# Substitutions in a minibinder against a double zinc ribbon

The target was a double zinc ribbon from Streptococcus.

Target sequence: MKKCLRCKHNNNDENNYCIKCGAPLKNVCTNVRCPNWENNNQLPDEAAFCPLCGSETLFKTYGLASSSLDIKDEDLPF

Starting binder sequence: SPPMRRARELKEKYEGMLPEHQRRKFRELFENLERRSEYMSLREAGYDTAEEFLKRSPNRAEALGIARPFMNMVFEALQ

A model of the two together, with the target as the first chain:
Amino acid sequence: MKKCLRCKHNNNDENNYCIKCGAPLKNVCTNVRCPNWENNNQLPDEAAFCPLCGSETLFKTYGLASSSLDIKDEDLPF
Amino acid sequence: SPPMRRARELKEKYEGMLPEHQRRKFRELFENLERRSEYMSLREAGYDTAEEFLKRSPNRAEALGIARPFMNMVFEALQ
Repeated sequence: MKKCLRCKHNNNDENNYCIKCGAPLKNVCTNVRCPNWENNNQLPDEAAFCPLCGSETLFKTYGLASSSLDIKDEDLPF
Repeated sequence: SPPMRRARELKEKYEGMLPEHQRRKFRELFENLERRSEYMSLREAGYDTAEEFLKRSPNRAEALGIARPFMNMVFEALQ
């Protein structure tokens, strides 16, 4: 069972996307020439960028992972 | 070419993995693959075709979902 990060629904391990909300269940590289993409390697859920080639990850594309350069209201000093 | 003949045999299998509304885009990728394979290897034709598709597509997440079965077809044809 894989739990969706967006809606928390438990999905079949074989699913690529959540049947409830459509979000991806596995973080992968988005560069088709990268070995991480070619081998369908799972990346950490928090990774916004592929550790091998630096391309955006699938979770970054769906807004499930954030770049450390993103500024949030809670991070502002005032 | 023998890899391209194998890809034609696999086309319906991989196209069928996509929702109906995405199958036209898969067929367009296949046509581009055929054209490129006339002057380059099937592997490079696959990479170039998928990269151009991703570059031109306004919905990147959808495009990645279409590119995965397309490239899996190419890789299987090369086995």

All structures and outcomes below were computed from a structural model and remain unverified by measurement.

## Tyr47 to Ser

The first candidate placed serine at binder Tyr47, which reached from helix 3 to lie against target Arg33 and hydrogen-bond to target Glu38. The predicted verdict was reduced binding, so the starting design was kept. No reliable complex emerged; serine was probably too short to make either contact.

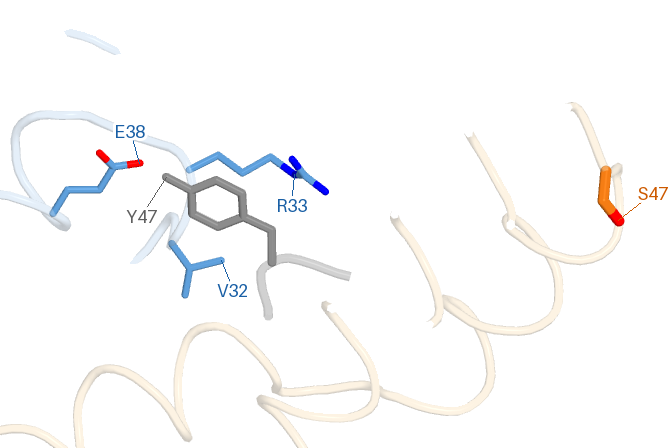
Tyr47 to Ser on the earlier pose, with the old side chain gray, the new orange, and target Val32, Arg33 and Glu38 blue. Each close-up shows one of several predicted models, with close polar atoms joined by dashes; the text goes by what most predictions agree on, which may be fewer bonds.

## Phe75 to Pro

Binder Phe75, in helix 4, rested on target Trp37 and Glu38. The proline variant was predicted to perform worse than the best design so far. Its placement was uncertain, plausibly because proline distorted the helix.

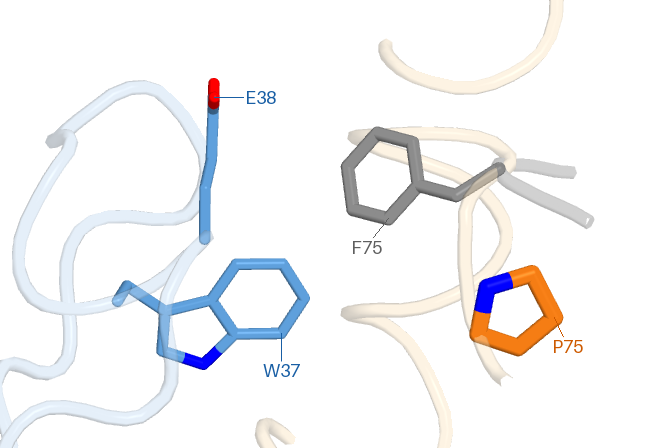
Phe75 to Pro on the earlier pose, beside target Trp37 and Glu38.

## Arg68 to Met and Met71 to Tyr

Both helix 4 residues touched target Trp37, and binder Arg68 also hydrogen-bonded to that residue's backbone and to target Asn40. The computed effect was unfavorable for binding. The new contacts were unresolved. Methionine's inability to donate those bonds, tyrosine's bulk, or both may have mattered.

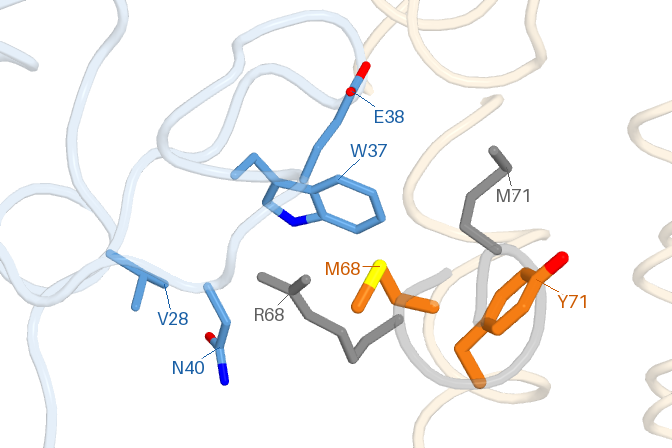
Arg68 to Met and Met71 to Tyr on the earlier pose, beside target Trp37 and Asn40.

## Glu44 to Leu, Glu51 to Gln and Arg68 to Asp

Both helix 3 glutamates formed salt bridges with target Arg33, while binder Arg68 held target Trp37 and Asn40. Here, predicted binding was diminished. No dependable pose resulted, perhaps because polar contacts were disrupted on both helices.

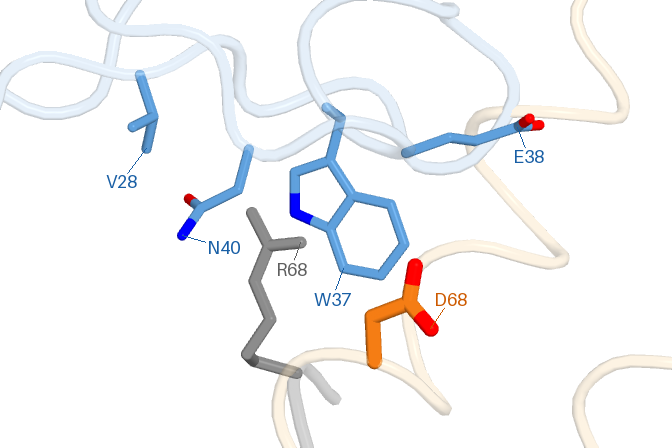
Arg68 to Asp on the earlier pose, beside target Trp37, Glu38 and Asn40.

## Ala61 to Ser

Binder Ala61, in helix 4, sat against target Tyr62. Relative to the best design so far, serine left the predicted association about the same and was not retained. It hydrogen-bonded to target Tyr17 and touched target Leu58 and Tyr62. The bond may only have repaid the cost of stripping water from the hydroxyl.

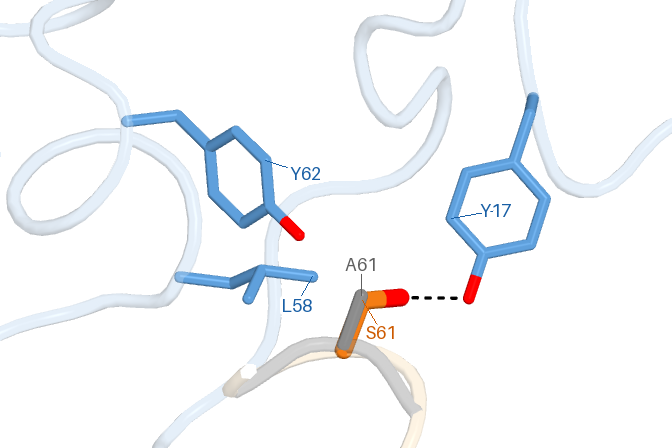
Ala61 to Ser on the new pose, beside target Tyr17, Leu58 and Tyr62.

## Tyr47 to Ser and Glu51 to Arg

Binder Tyr47 contacted target Arg33 and Glu38, and binder Glu51 contacted target Val32 and Arg33. These substitutions yielded a looser predicted binder. It could not be placed reliably. Arginine might have repelled target Arg33, although the serine had already been unfavorable alone.

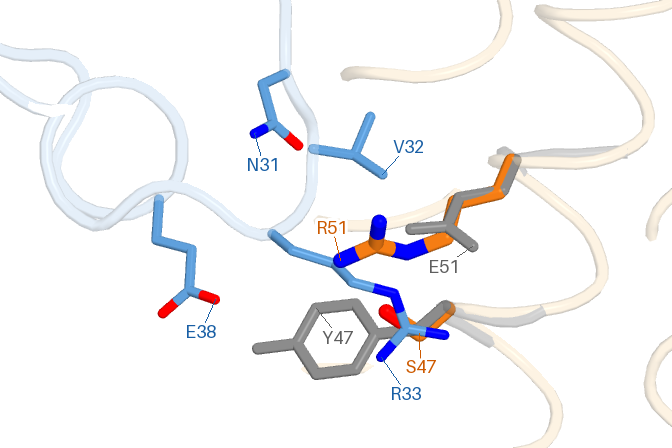
Tyr47 to Ser and Glu51 to Arg on the earlier pose, beside target Val32, Arg33 and Glu38.

## Arg60 to Gln, Leu64 to Ser and Met71 to Val

Along binder helix 4, Arg60 grazed target Thr30, Leu64 covered target Thr30 and Leu58, and Met71 met target Trp37. The modelled verdict was reduced binding. The geometry was unresolved, but the smaller residues at 64 and 71 may have sacrificed nonpolar packing.

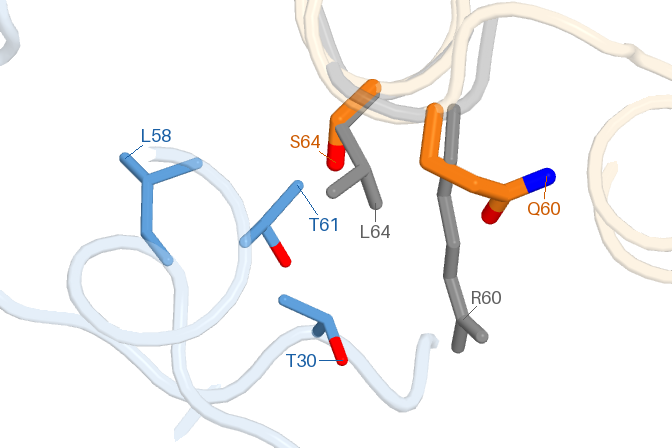
Arg60 to Gln and Leu64 to Ser on the earlier pose, beside target Thr30, Leu58 and Thr61.

## Glu44 to Trp and Leu54 to Trp

In binder helix 3, Glu44 paired with target Arg33, and Leu54 brushed target Thr30 and Val32. This candidate performed worse in prediction than the best design so far. No clear pose emerged, possibly owing to lost charge or added bulk.

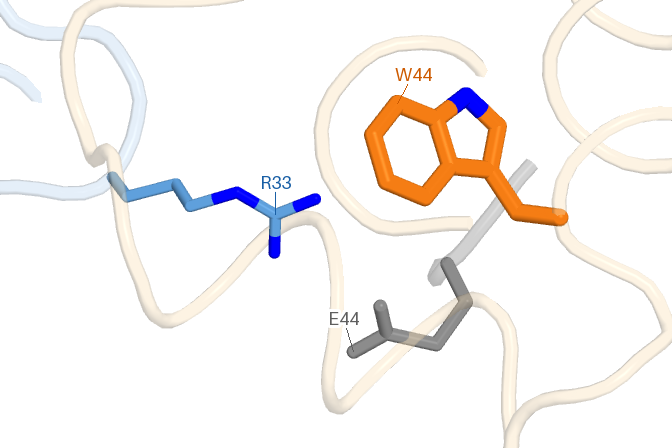
Glu44 to Trp on the earlier pose, beside target Arg33.

## Asn32 to Glu

Binder Asn32, in helix 2, had no consistent target contact. The computed effect of glutamate was favorable for binding, and it was carried forward. It made no lasting contact either, although the backbone of binder Ala61 gained a hydrogen bond to target Tyr17. Any influence was presumably indirect.

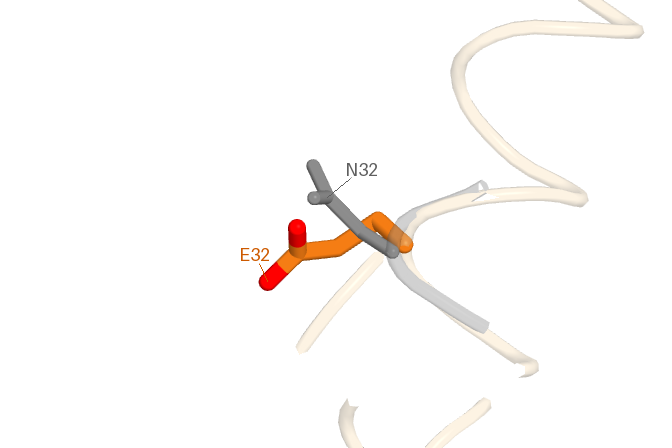
Asn32 to Glu, with no target residue close enough to draw.

## Glu44 to Asp, Ala61 to Met and Arg68 to Asn

Binder Glu44 paired with target Arg33, and binder Ala61 touched target Tyr17 and Tyr62. Binder Arg68 now bonded to the backbone of target Trp37 and Glu38, as well as to target Asn40. Here, predicted binding was greatly diminished. The complex was poorly defined; the shortened residues may have missed their partners while methionine crowded the tyrosines.

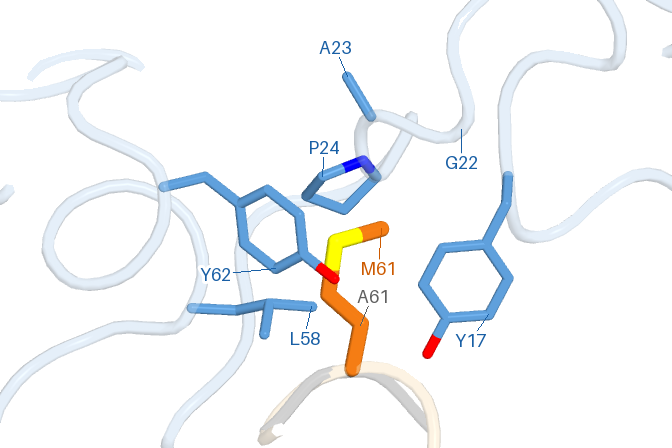
Ala61 to Met on the earlier pose, beside target Tyr17, Leu58 and Tyr62.

## Arg60 to Val and Gly65 to Glu

In binder helix 4, Arg60 now lay against target Thr61, and Gly65 scarcely reached target Tyr17. Relative to the best design so far, the pair greatly strengthened the predicted association, and both were kept.

Binder Val60 met target Leu58, while binder Glu65 lay against target Tyr17 and hydrogen-bonded to it. Target Val32 gained contact with binder Leu54 and lost it with binder Tyr47. Nonpolar packing, the new bond and a helix steadied by replacing glycine could all have contributed.

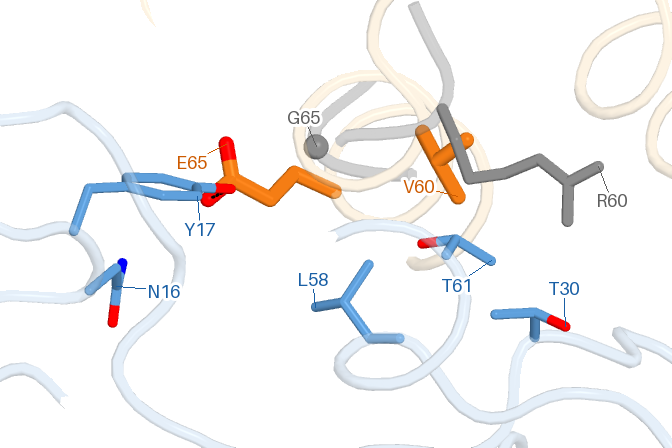
Arg60 to Val and Gly65 to Glu, beside target Tyr17, Leu58 and Thr61.

## Tyr47 to Asp and Arg68 to Leu

Binder Tyr47 engaged target Arg33 and Glu38, and binder Arg68 bonded to target Trp37, Glu38 and Asn40. These substitutions yielded a far looser predicted binder. No trustworthy pose remained, probably reflecting lost hydrogen bonds and packing.

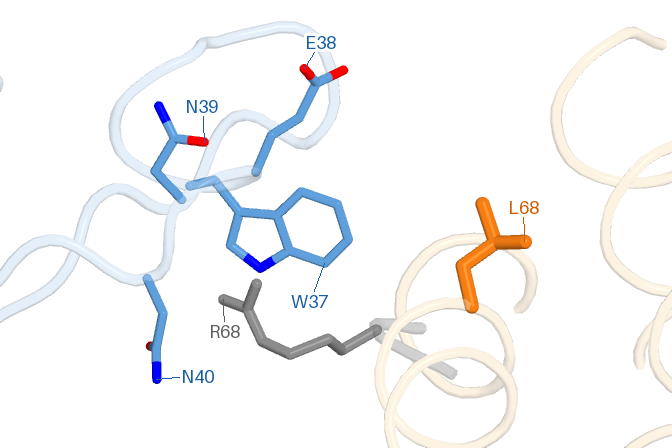
Arg68 to Leu on the earlier pose, beside target Trp37, Glu38 and Asn40.

## Arg68 to Leu

This candidate changed only binder Arg68, the partner of target Trp37, Glu38 and Asn40. The predicted verdict was sharply reduced binding. Its contacts were unresolved, but leucine alone sufficed for a large loss, suggesting that nonpolar bulk could not replace arginine's hydrogen bonds.

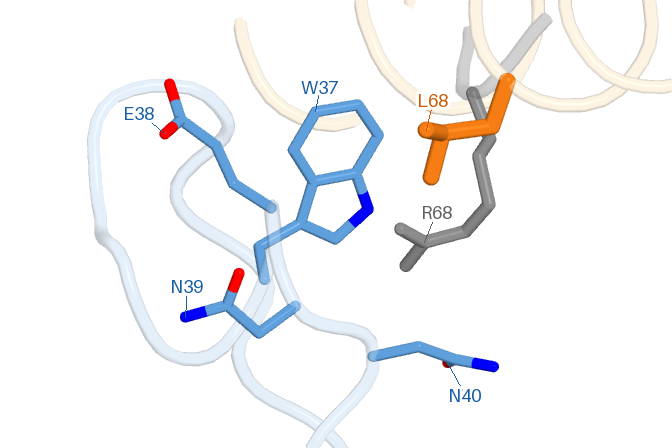
Arg68 to Leu on the earlier pose, beside target Trp37 through Asn40.

## Glu44 to Trp

Tryptophan replaced binder Glu44, a salt-bridge partner of target Arg33. The variant was predicted to perform far worse than the best design so far. Its position was uncertain; a large neutral ring probably suited the positive arginine poorly.

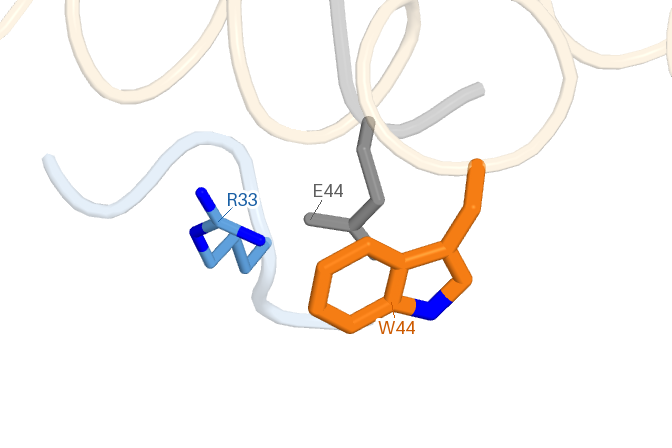
Glu44 to Trp on the earlier pose, beside target Arg33.

## Arg68 to Tyr

Tyrosine replaced binder Arg68, which bonded to target Trp37, Glu38 and Asn40. The computed effect was strongly unfavorable for binding. No convincing complex formed. A single hydroxyl on a rigid ring presumably could not reproduce arginine's several hydrogen bonds.

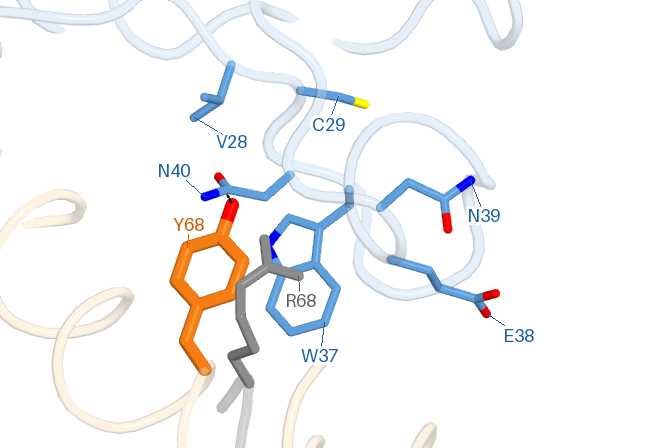
Arg68 to Tyr, beside target Trp37, Glu38 and Asn40.

## Gln22 to Glu, Leu54 to Val and Phe75 to Lys

In the binder, Gln22 of helix 2 had no regular target partner, Leu54 touched target Val32, and Phe75 touched target Glu38. Here, predicted binding was enhanced, and all three substitutions were retained.

Binder Lys75 formed a salt bridge with target Glu38. Binder Glu22 remained unengaged, and binder Val54 only skimmed target Thr30 and Val32. Elsewhere in the binder, Val60 gained contact with target Thr30, and Ala61 lost its backbone bond to target Tyr17. The new charge pair offered a plausible explanation, but was not tested alone.

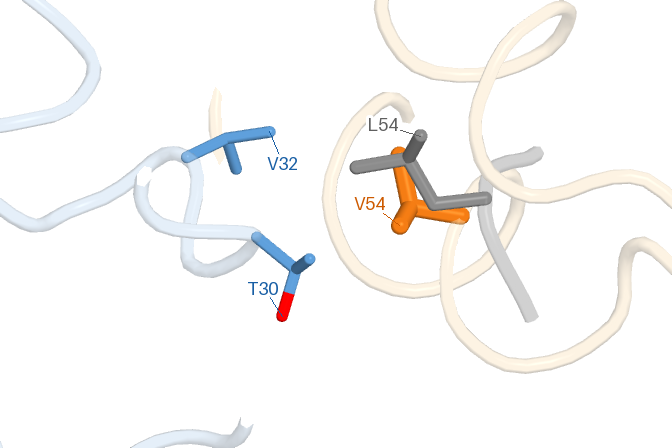
Leu54 to Val, beside target Thr30 and Val32.

## Glu51 to Trp and Glu65 to Leu

Binder Glu51 formed a salt bridge with target Arg33, and binder Glu65 hydrogen-bonded to target Tyr17. Relative to the best design so far, the substitutions greatly weakened the predicted association. Tryptophan settled against target Asn31 and Val32, and leucine against target Asn16 and Tyr17. This packing apparently failed to compensate for the lost polar interactions.

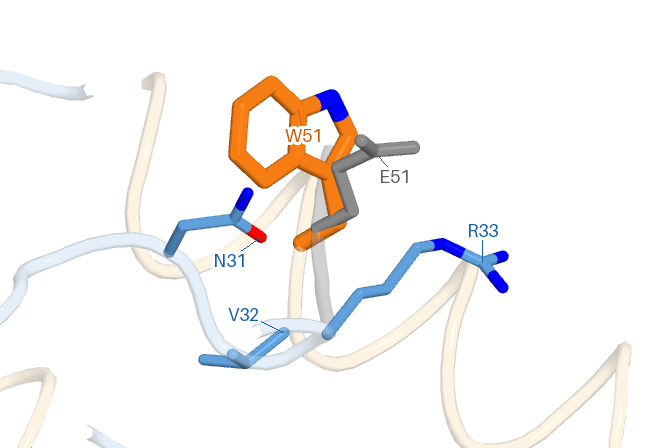
Glu51 to Trp, beside target Asn31, Val32 and Arg33.

## Val60 to Tyr, Ala61 to Met and Ala67 to Tyr

In binder helix 4, Val60 touched target Thr30, Ala61 touched target Tyr17 and Tyr62, and Ala67 touched target Trp37. Enlarging all three yielded a far looser predicted binder. No reliable arrangement emerged, possibly because the bulk held the helix away from the target.

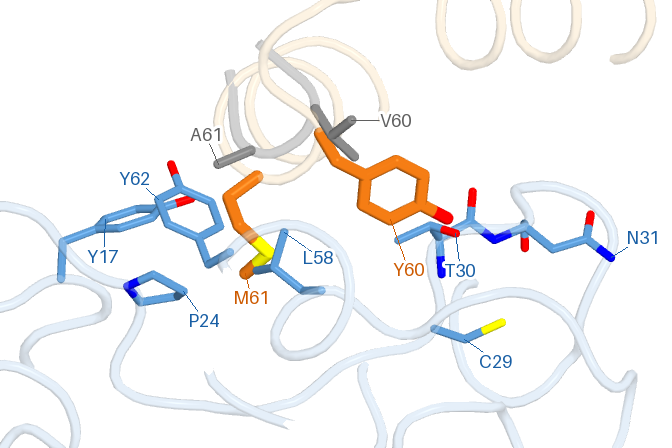
Val60 to Tyr and Ala61 to Met on the earlier pose, beside target Tyr17, Thr30 and Tyr62.

## Ala61 to Ser, Ala67 to Leu and Lys75 to Gln

In the binder, Ala61 met target Tyr17 and Tyr62, Ala67 met target Trp37, and Lys75 paired with target Glu38. The predicted verdict was reduced binding. Serine again bonded to target Tyr17 and leucine still touched target Trp37, but glutamine found no stable partner. Since serine had earlier been neutral, the lost salt bridge or leucine's bulk seemed likelier causes.

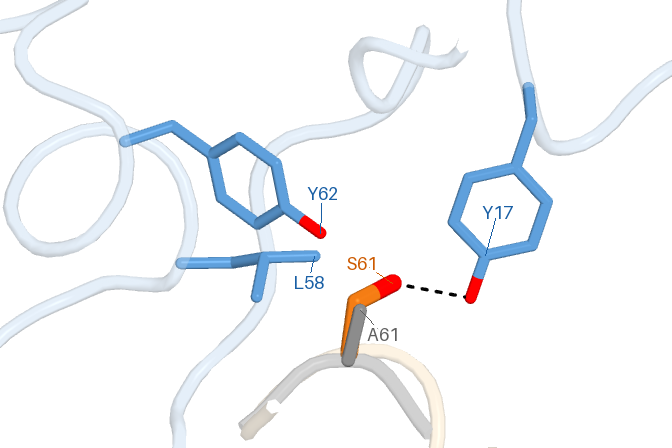
Ala61 to Ser, beside target Tyr17, Leu58 and Tyr62.

## The final design and the target's preferences

The highest-ranked design carried Gln22 to Glu, Asn32 to Glu, Leu54 to Val, Arg60 to Val, Gly65 to Glu and Phe75 to Lys. It was predicted to bind far better than the start, through a confidently modelled interface.

Final binder sequence: SPPMRRARELKEKYEGMLPEHERRKFRELFEELERRSEYMSLREAGYDTAEEFVKRSPNVAEALEIARPFMNMVKEALQ

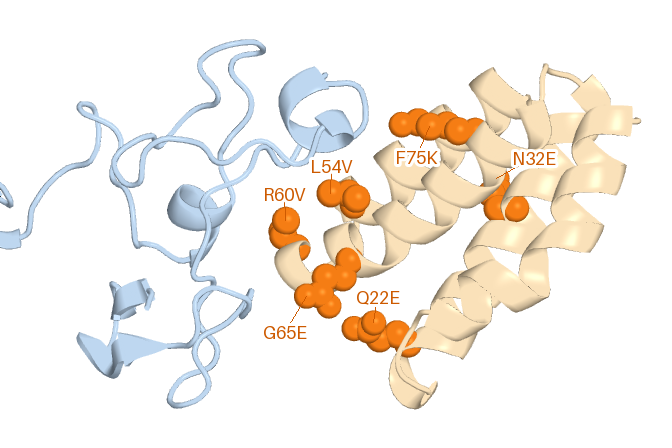
The final complex, with the target pale blue, the binder pale orange and the substituted side chains as orange spheres.

On binder helix 3, the predictions favored acidic residues around target Arg33. Binder Asp48 and Glu51 supplied the final salt bridges, with binder Tyr47 spanning target Arg33 and Glu38, and binder Ala50 against target Val32. Binder Glu44 was not among the final contacts, although every candidate replacing it had ranked lower.

On binder helix 4, they favored Arg68 for its hydrogen bonds to the target backbone and target Asn40. Compact binder residues at 60, 61 and 67, with nonpolar Leu64 and Met71, covered target Tyr17, Thr30, Trp37 and Tyr62. A hydrogen-bonding glutamate at binder position 65 appeared to suit target Tyr17, and lysine at 75 target Glu38, though both arrived alongside other substitutions. Glutamate at binder position 32 helped without a direct contact.

The predictions argued against replacing binder Arg68, shortening binder Tyr47, putting proline in helix 4, crowding its small residues, or trading polar partners for hydrophobic bulk.